Client: Which surface does this nanobody cover on its target, an anti-sigma factor antagonist from Pseudomonadota?
Target: MDIQLRDANGATIVAVAGKLDALTAADYEKAMKALFADGKTRCVVDFSELTYISSAGLRVLLAAAKQNKAAGGRTVFAGVKGNVLSVIEMTGFTSILSLHDTVDAALGAM
Starting binder: EVQLVESGGGLVQAGGSLRLSCVASGIPFIRDLMAWYRQPPGNERDWVATIFTRSPYYADSVKGRFTVSRDNAKNTLYLQMNSLEPEDTATYYCWDADANIWGQGTLVTVSS

Predicted starting complex, target first:
Amino acid sequence: MDIQLRDANGATIVAVAGKLDALTAADYEKAMKALFADGKTRCVVDFSELTYISSAGLRVLLAAAKQNKAAGGRTVFAGVKGNVLSVIEMTGFTSILSLHDTVDAALGAM
Amino acid sequence: EVQLVESGGGLVQAGGSLRLSCVASGIPFIRDLMAWYRQPPGNERDWVATIFTRSPYYADSVKGRFTVSRDNAKNTLYLQMNSLEPEDTATYYCWDADANIWGQGTLVTVSS
Repeated sequence: MDIQLRDANGATIVAVAGKLDALTAADYEKAMKALFADGKTRCVVDFSELTYISSAGLRVLLAAAKQNKAAGGRTVFAGVKGNVLSVIEMTGFTSILSLHDTVDAALGAM
Repeated sequence: EVQLVESGGGLVQAGGSLRLSCVASGIPFIRDLMAWYRQPPGNERDWVATIFTRSPYYADSVKGRFTVSRDNAKNTLYLQMNSLEPEDTATYYCWDADANIWGQGTLVTVSS
């Protein structure tokens, strides 16, 4: 799993590539907590290169989004497709997460 | 073979309560992420509730009336349904996310 950060229009884009599972969940959680500690609370999580998410990955994804919301921030997701989209739909979490087709659409929703 | 079996459905009057059970059997079962769905007659299958480890999540239509819970010692997922309405009439299914398997369903009929 690879995480790359960039700034756009007062938001931080968190590009995640590979798999978000039991082996990589801690890395995602650590990266997001570091962003929040640095005051970067307007986050677009770009999953366009994410190919797989497990229940362990979903746990840290939801925990980080909840932590950010509690701090007055906002987390939105872009490029969710394939297995990752199917899992989010099947769990009913589409009602909890803000999903957008592209990073540009997600930025517009901030 | 891993199987999910729902039970506890039946006929109940509006305002009544039912408790559904979903028993998992077979190889060690992944218990982190499970859900209840329902399919009203002639309609698509709708999400009802999800339990993720110890945290429950509910569809707006059932929030405050339904409670999802689990008993790991019995490999059982529960759905406590209170203040039932005719709109709750459906076949109820449990689903395990990591194994991607469904039960065969249990019918709940709520009469007015």

Consultant: A mostly helical patch. Numbering sequentially along each chain, the target's Ser55 and Arg59 lie beside a largely hydrophobic surface including Leu58, Leu62, Met90, Thr91, Phe93 and Ile96. The nanobody meets it with all three CDR loops and part of its framework. None of these binders has been made or assayed, so structures and binding effects alike are predictions.

Client: Does L33E/T53H in the binder weaken binding?

Consultant: Yes, it is predicted to. Leu33 in CDR1 rests against the target's Ser55, Thr91 and Phe93, while Thr53 in CDR2 only grazes its Arg59. The mutant has no reliable pose. Burying glutamate's charge may be costly, but the histidine could also contribute.

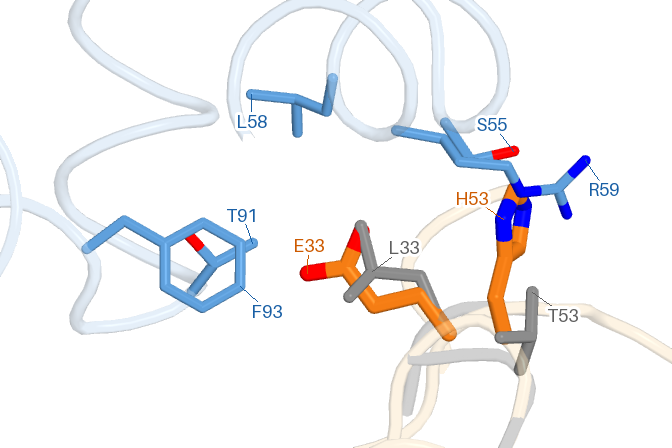
L33E/T53H laid onto the earlier pose near the target's Ser55, Arg59, Thr91 and Phe93, with old side chains gray, new ones orange and target residues blue. Dashes in these pictures mark polar contacts in a single prediction; the description keeps to bonds found in a majority of the models.

Client: I claim F52W/D98Y binds better than the running best. Agree or disagree?

Consultant: Disagree; it is predicted to bind far worse. Phe52 in CDR2 packs against the target's Ser55, Leu58, Arg59, Leu62 and Phe93, and Asp98 in CDR3 hydrogen-bonds to Ser55. The mutant's placement is uncertain, but either larger side chain might crowd the interface.

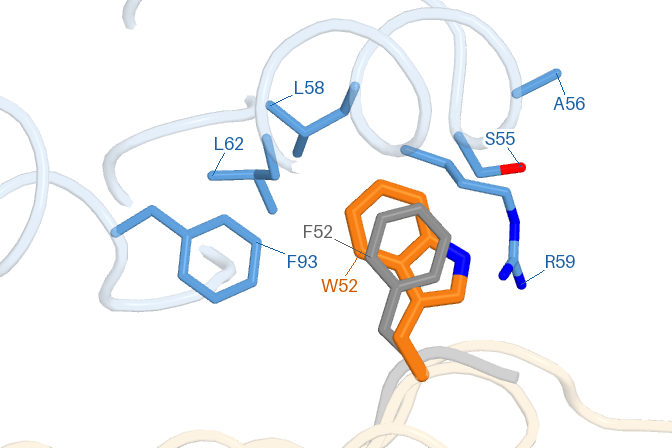
F52W beside the target's Ser55, Leu58, Arg59, Leu62 and Phe93.

Client: Evaluate the effect of L33Y/D98N on affinity.

Consultant: Predicted affinity drops sharply, and no dependable pose emerges. Tyrosine may be too bulky for Leu33's place against the target's Thr91 and Phe93. Asparagine also removes the charge from Asp98, the partner of the target's Ser55, so the effects can't be separated.

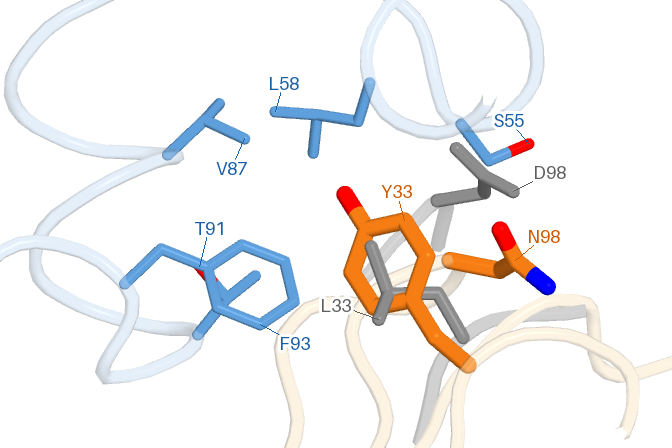
L33Y/D98N near the target's Ser55, Thr91 and Phe93.

Client: Does D32S/T53I weaken binding?

Consultant: Yes, in the model. Asp32 in CDR1 forms a salt bridge with the target's Arg59, which serine cannot keep. That seems likelier to matter than Thr53's glancing contact, though the mutant's pose is too uncertain to tell.

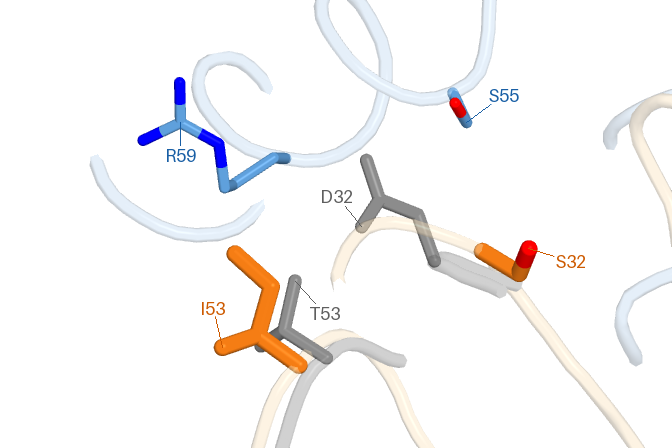
D32S/T53I beside the target's Ser55 and Arg59.

Client: My claim is that D32H/Y57F beats the running best. Agreed?

Consultant: No; predicted binding is worse, with no convincing pose. Tyr57 in CDR2 lies against the target's Phe93 and Ile96, and phenylalanine retains its ring. I suspect the histidine more, since it lacks the negative charge that pairs with the target's Arg59.

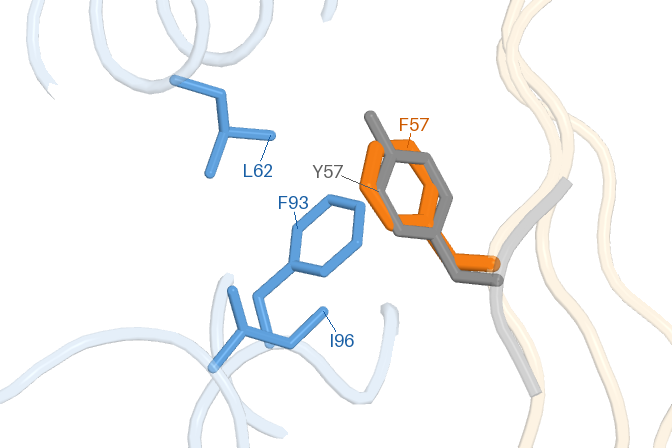
Y57F near the target's Leu62, Phe93 and Ile96.

Client: How does F52S/Y57I affect affinity?

Consultant: Computed affinity decreases. Both original rings pack against the target's Phe93, and the mutant doesn't settle into a clear position. Small, polar serine probably leaves hydrophobic surface uncovered, while branched isoleucine may fit differently from tyrosine.

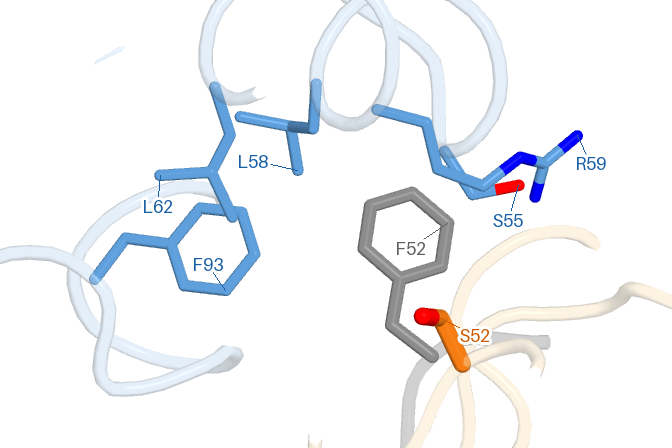
F52S beside the target's Leu58, Arg59, Leu62 and Phe93.

Client: Does A97L weaken binding?

Consultant: No, it is predicted to strengthen it. Ala97 in CDR3 has no steady contact, whereas leucine reaches the target's Ser55 and Val87. Leu33 loses its touch on Ser55, but the added nonpolar packing apparently outweighs that. This mutant becomes the running best.

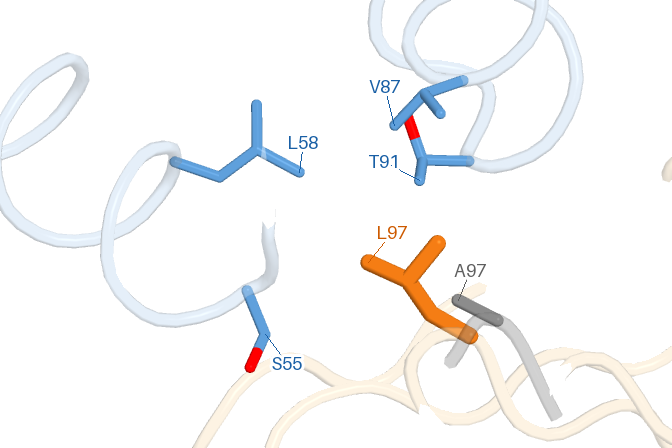
A97L near the target's Ser55, Leu58, Val87 and Thr91.

Client: P28T/D32E is a better binder than the running best. Agree or disagree?

Consultant: Disagree; the prediction is about equal, so the running best stands. Position 28 in CDR1 makes no lasting contact either way, and Glu32 keeps the salt bridge to the target's Arg59. Charge seems to matter more there than length.

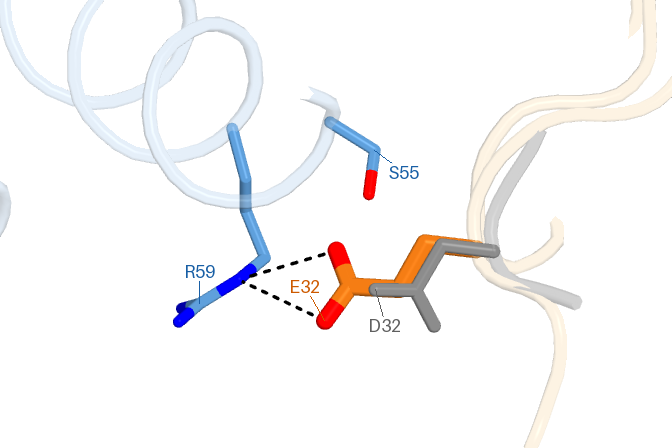
D32E beside the target's Ser55 and Arg59.

Client: Evaluate L33S for affinity.

Consultant: Modelled affinity falls steeply. Leu33 packs against the target's Thr91 and Phe93, and with serine no trustworthy pose remains. This lone substitution suggests that the spot needs leucine's nonpolar bulk.

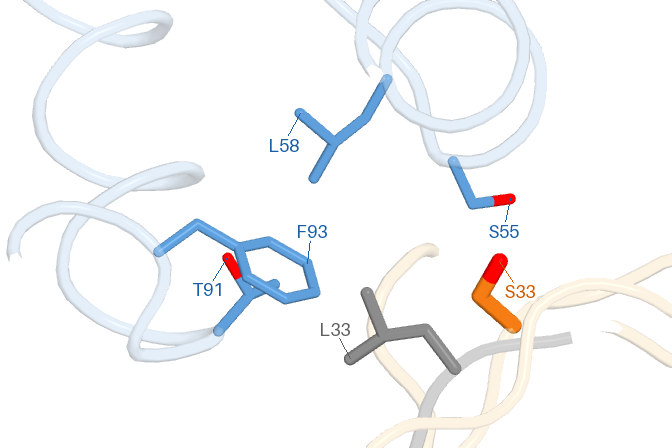
L33S near the target's Ser55, Leu58, Thr91 and Phe93.

Client: Does F29G weaken binding?

Consultant: No, predicted binding looks unaffected, and the running best stays. Neither residue at this CDR1 position holds a contact with the target. Asp98 gains some packing against the target's Ser55, without evident benefit.

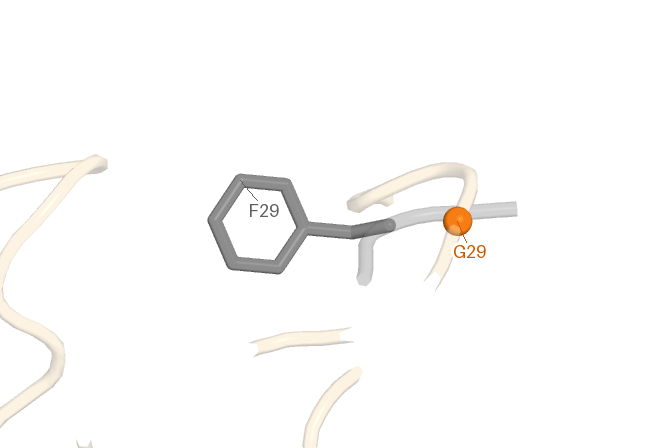
F29G, with no target residue close enough to draw.

Client: I claim T50S/Y57L improves on the running best. Do you agree?

Consultant: I disagree; it is expected to bind worse. In CDR2, Ser50 keeps threonine's hydrogen bond to the backbone of the target's Thr91 but loses the packing on Phe93. Leu57 still touches the target's Phe93 and Ile96. The missing methyl group or the missing ring could be responsible.

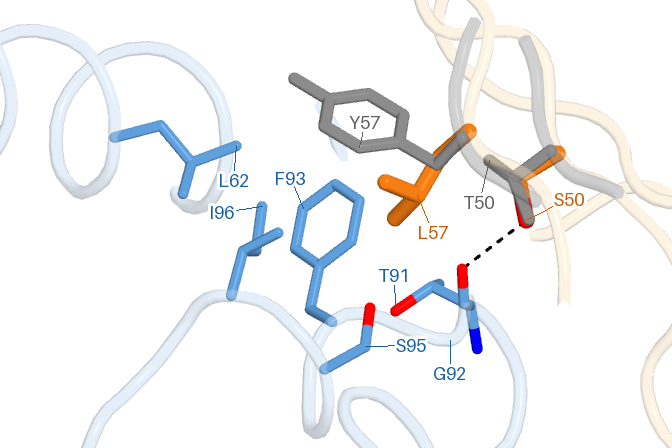
T50S/Y57L near the target's Thr91, Phe93 and Ile96.

Client: What does T53G/D98N do to affinity?

Consultant: Predicted affinity increases, making this the running best. The contacts don't explain it: Gly53 gives up a faint touch on the target's Arg59, and Asn98 merely brushes Ser55, where aspartate makes hydrogen bonds. Glycine might let CDR2 adopt a more comfortable shape, but neither substitution is isolated.

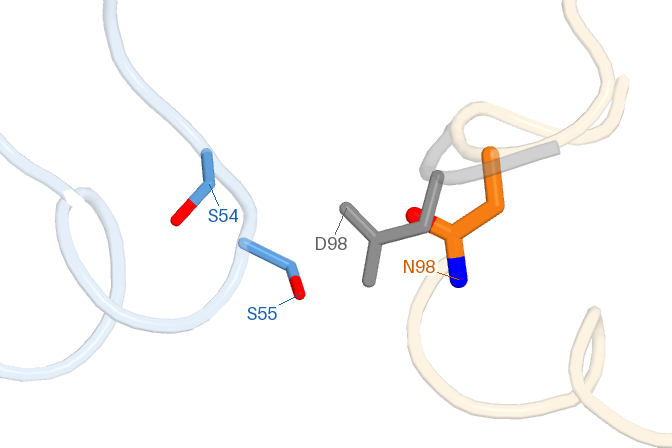
D98N beside the target's Ser54 and Ser55.

Client: Does D32Q/L33Y weaken binding?

Consultant: Yes, greatly, by prediction. Here Asp32 both hydrogen-bonds to the target's Ser55 and pairs with its Arg59, and neutral glutamine cannot form a salt bridge. Tyrosine again may overfill Leu33's place against Thr91 and Phe93. No credible pose is available to distinguish these explanations.

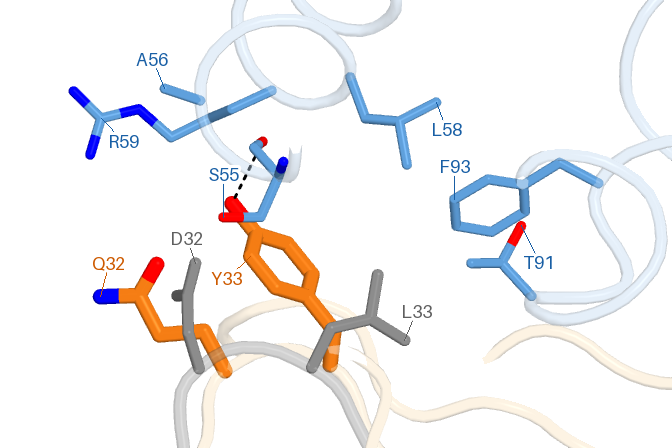
D32Q/L33Y near the target's Ser55, Arg59, Thr91 and Phe93.

Client: A35S/F52R outdoes the running best. Agree or disagree?

Consultant: Disagree; computed binding is much worse, and the docking is unresolved. Ala35 in CDR1 has no stable target contact, so I suspect the arginine. It would bring a positive charge to where Phe52 meets the target's leucines and its likewise positive Arg59.

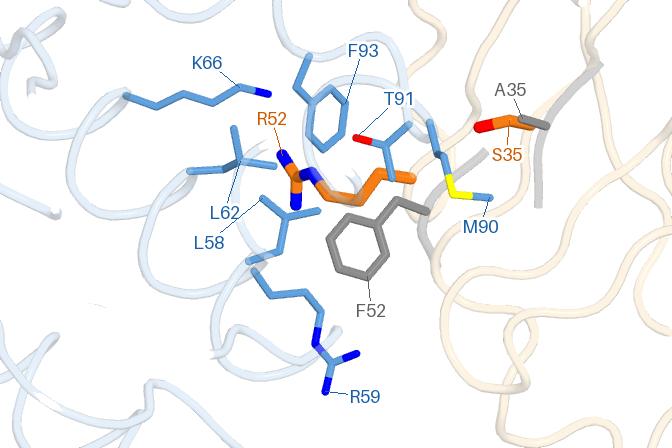
A35S/F52R near the target's Leu58, Arg59, Leu62 and Phe93.

Client: Evaluate the effect of F52L/N98D on affinity.

Consultant: Affinity is predicted to rise, and this becomes the running best. Leu52 keeps contact with the target's Leu58, Arg59 and Phe93 while releasing Ser55 and Leu62. The restored Asp98 again hydrogen-bonds to the target's Ser55, backbone included. Those bonds or an easier fit for leucine may help, but the credit can't be divided.

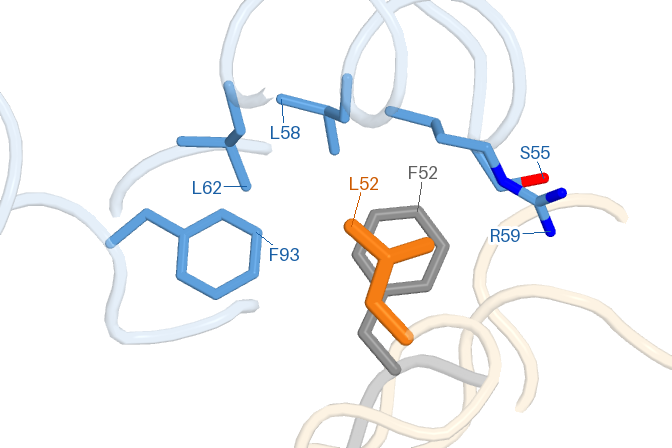
F52L beside the target's Ser55, Leu58, Arg59, Leu62 and Phe93.

Client: Does Y57F weaken binding?

Consultant: No, modelled binding is about the same, so Tyr57 stays. Either ring packs against the target's Phe93 and Ile96, suggesting the hydroxyl is dispensable. That also points toward the histidine in D32H/Y57F, although the background differs.

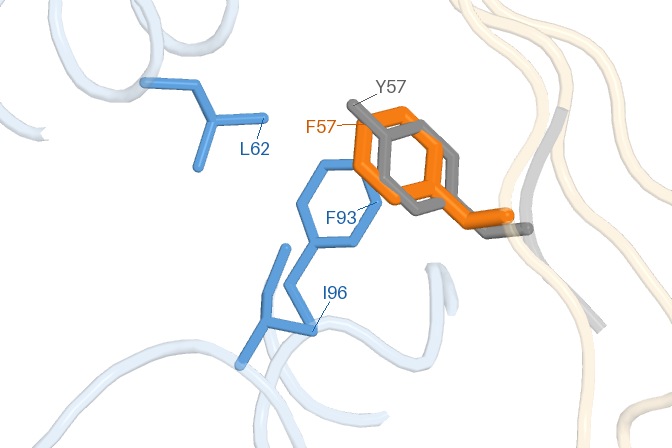
Y57F beside the target's Leu62, Phe93 and Ile96.

Client: I claim L33G binds better than the running best. Agreed?

Consultant: No; it is predicted to bind worse. Glycine loses the packing on the target's Thr91 and Phe93 and only skims Ser55. The binder's Thr50 and Leu97 now touch Thr91, and its Tyr57 reaches Leu62, but these apparently don't replace the leucine.

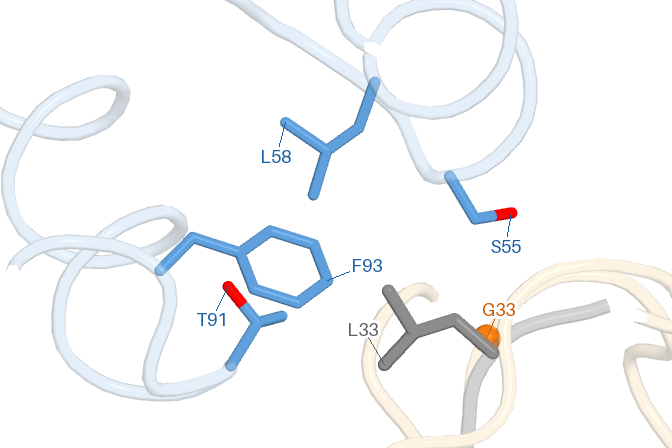
L33G near the target's Ser55, Leu58, Thr91 and Phe93.

Client: How does D98F affect affinity?

Consultant: Expected affinity decreases greatly. Phenylalanine loses aspartate's hydrogen bonds to the target's Ser55 and finds no steady partner. The binder's Asp32 and Leu97 also lose packing on Ser55, and Leu33 on Phe93, though Leu52 gains Ser55 and Tyr57 gains Leu62. Since asparagine loses those bonds in a mutant that fares well, the bulky ring probably adds to the damage.

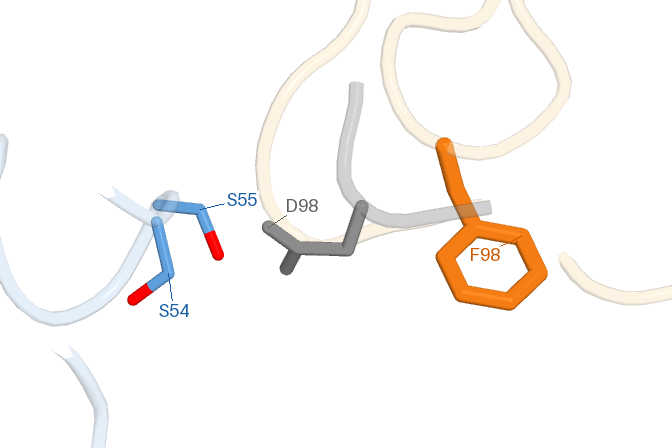
D98F beside the target's Ser54 and Ser55.

Client: Does L33G/N100R weaken binding?

Consultant: Yes, the model says so. Asn100 in CDR3 has no steady contact, whereas arginine hydrogen-bonds to the target's Asn83 and the backbone of its Ile53. The binder's Thr50, Leu52 and Leu97 also gain packing on Thr91, Ser55 and Ser54, respectively. But Gly33 again abandons the target's Thr91 and Phe93, and the gains seem insufficient to compensate.

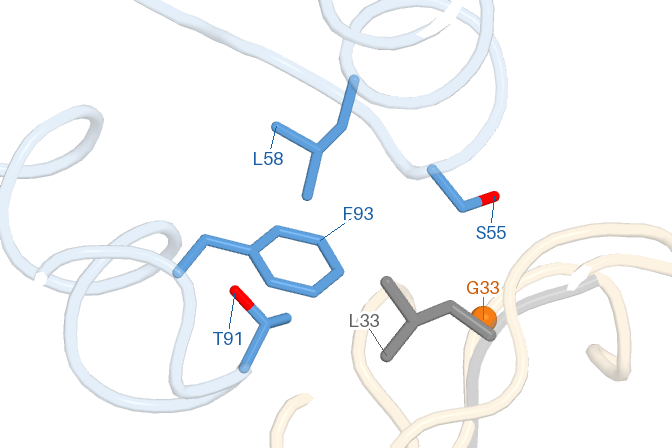
L33G beside the target's Ser55, Leu58, Thr91 and Phe93.

Client: Which design is best overall?

Consultant: The one carrying F52L/T53G/A97L, with Asp98 back in place. It has a confidently modelled interface and is predicted to bind far better than the start.
Final binder: EVQLVESGGGLVQAGGSLRLSCVASGIPFIRDLMAWYRQPPGNERDWVATILGRSPYYADSVKGRFTVSRDNAKNTLYLQMNSLEPEDTATYYCWDLDANIWGQGTLVTVSS

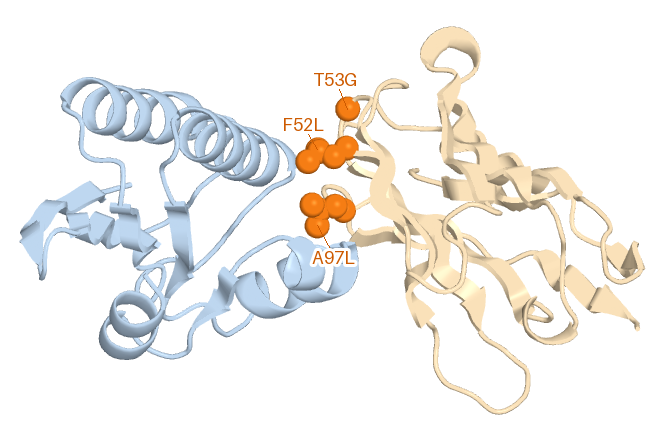
The whole final complex, with the target pale blue, the binder pale orange and side chains that differ from the start as orange spheres.

Client: So what does this target want from a binder?

Consultant: The predictions favor a well-fitted hydrophobic center with polar partners alongside. On the binder, that means leucine at 33 against the target's Thr91 and Phe93, leucine or phenylalanine at 52 against Leu58 and Phe93, and tyrosine or phenylalanine at 57 against Phe93 and Ile96. Leucine at 97, reaching the target's Ser55 and Val87, is the one gain traced to a single substitution.

They also favor an acid at 32 for the target's Arg59, a compact polar residue such as aspartate at 98 for Ser55, and threonine at 50 for the Thr91 backbone. Glycine at 53 may help. The binder's Tyr37, Trp47, Trp95 and Trp102 cover the region around the target's Met90 and Thr91, but no mutant probes them.

The predictions argue against shrinking Leu33 or putting an aromatic ring at 98. On the weaker evidence of paired substitutions, they also discourage removing the charge at 32, glutamate or tyrosine at 33, and tryptophan, serine or arginine at 52.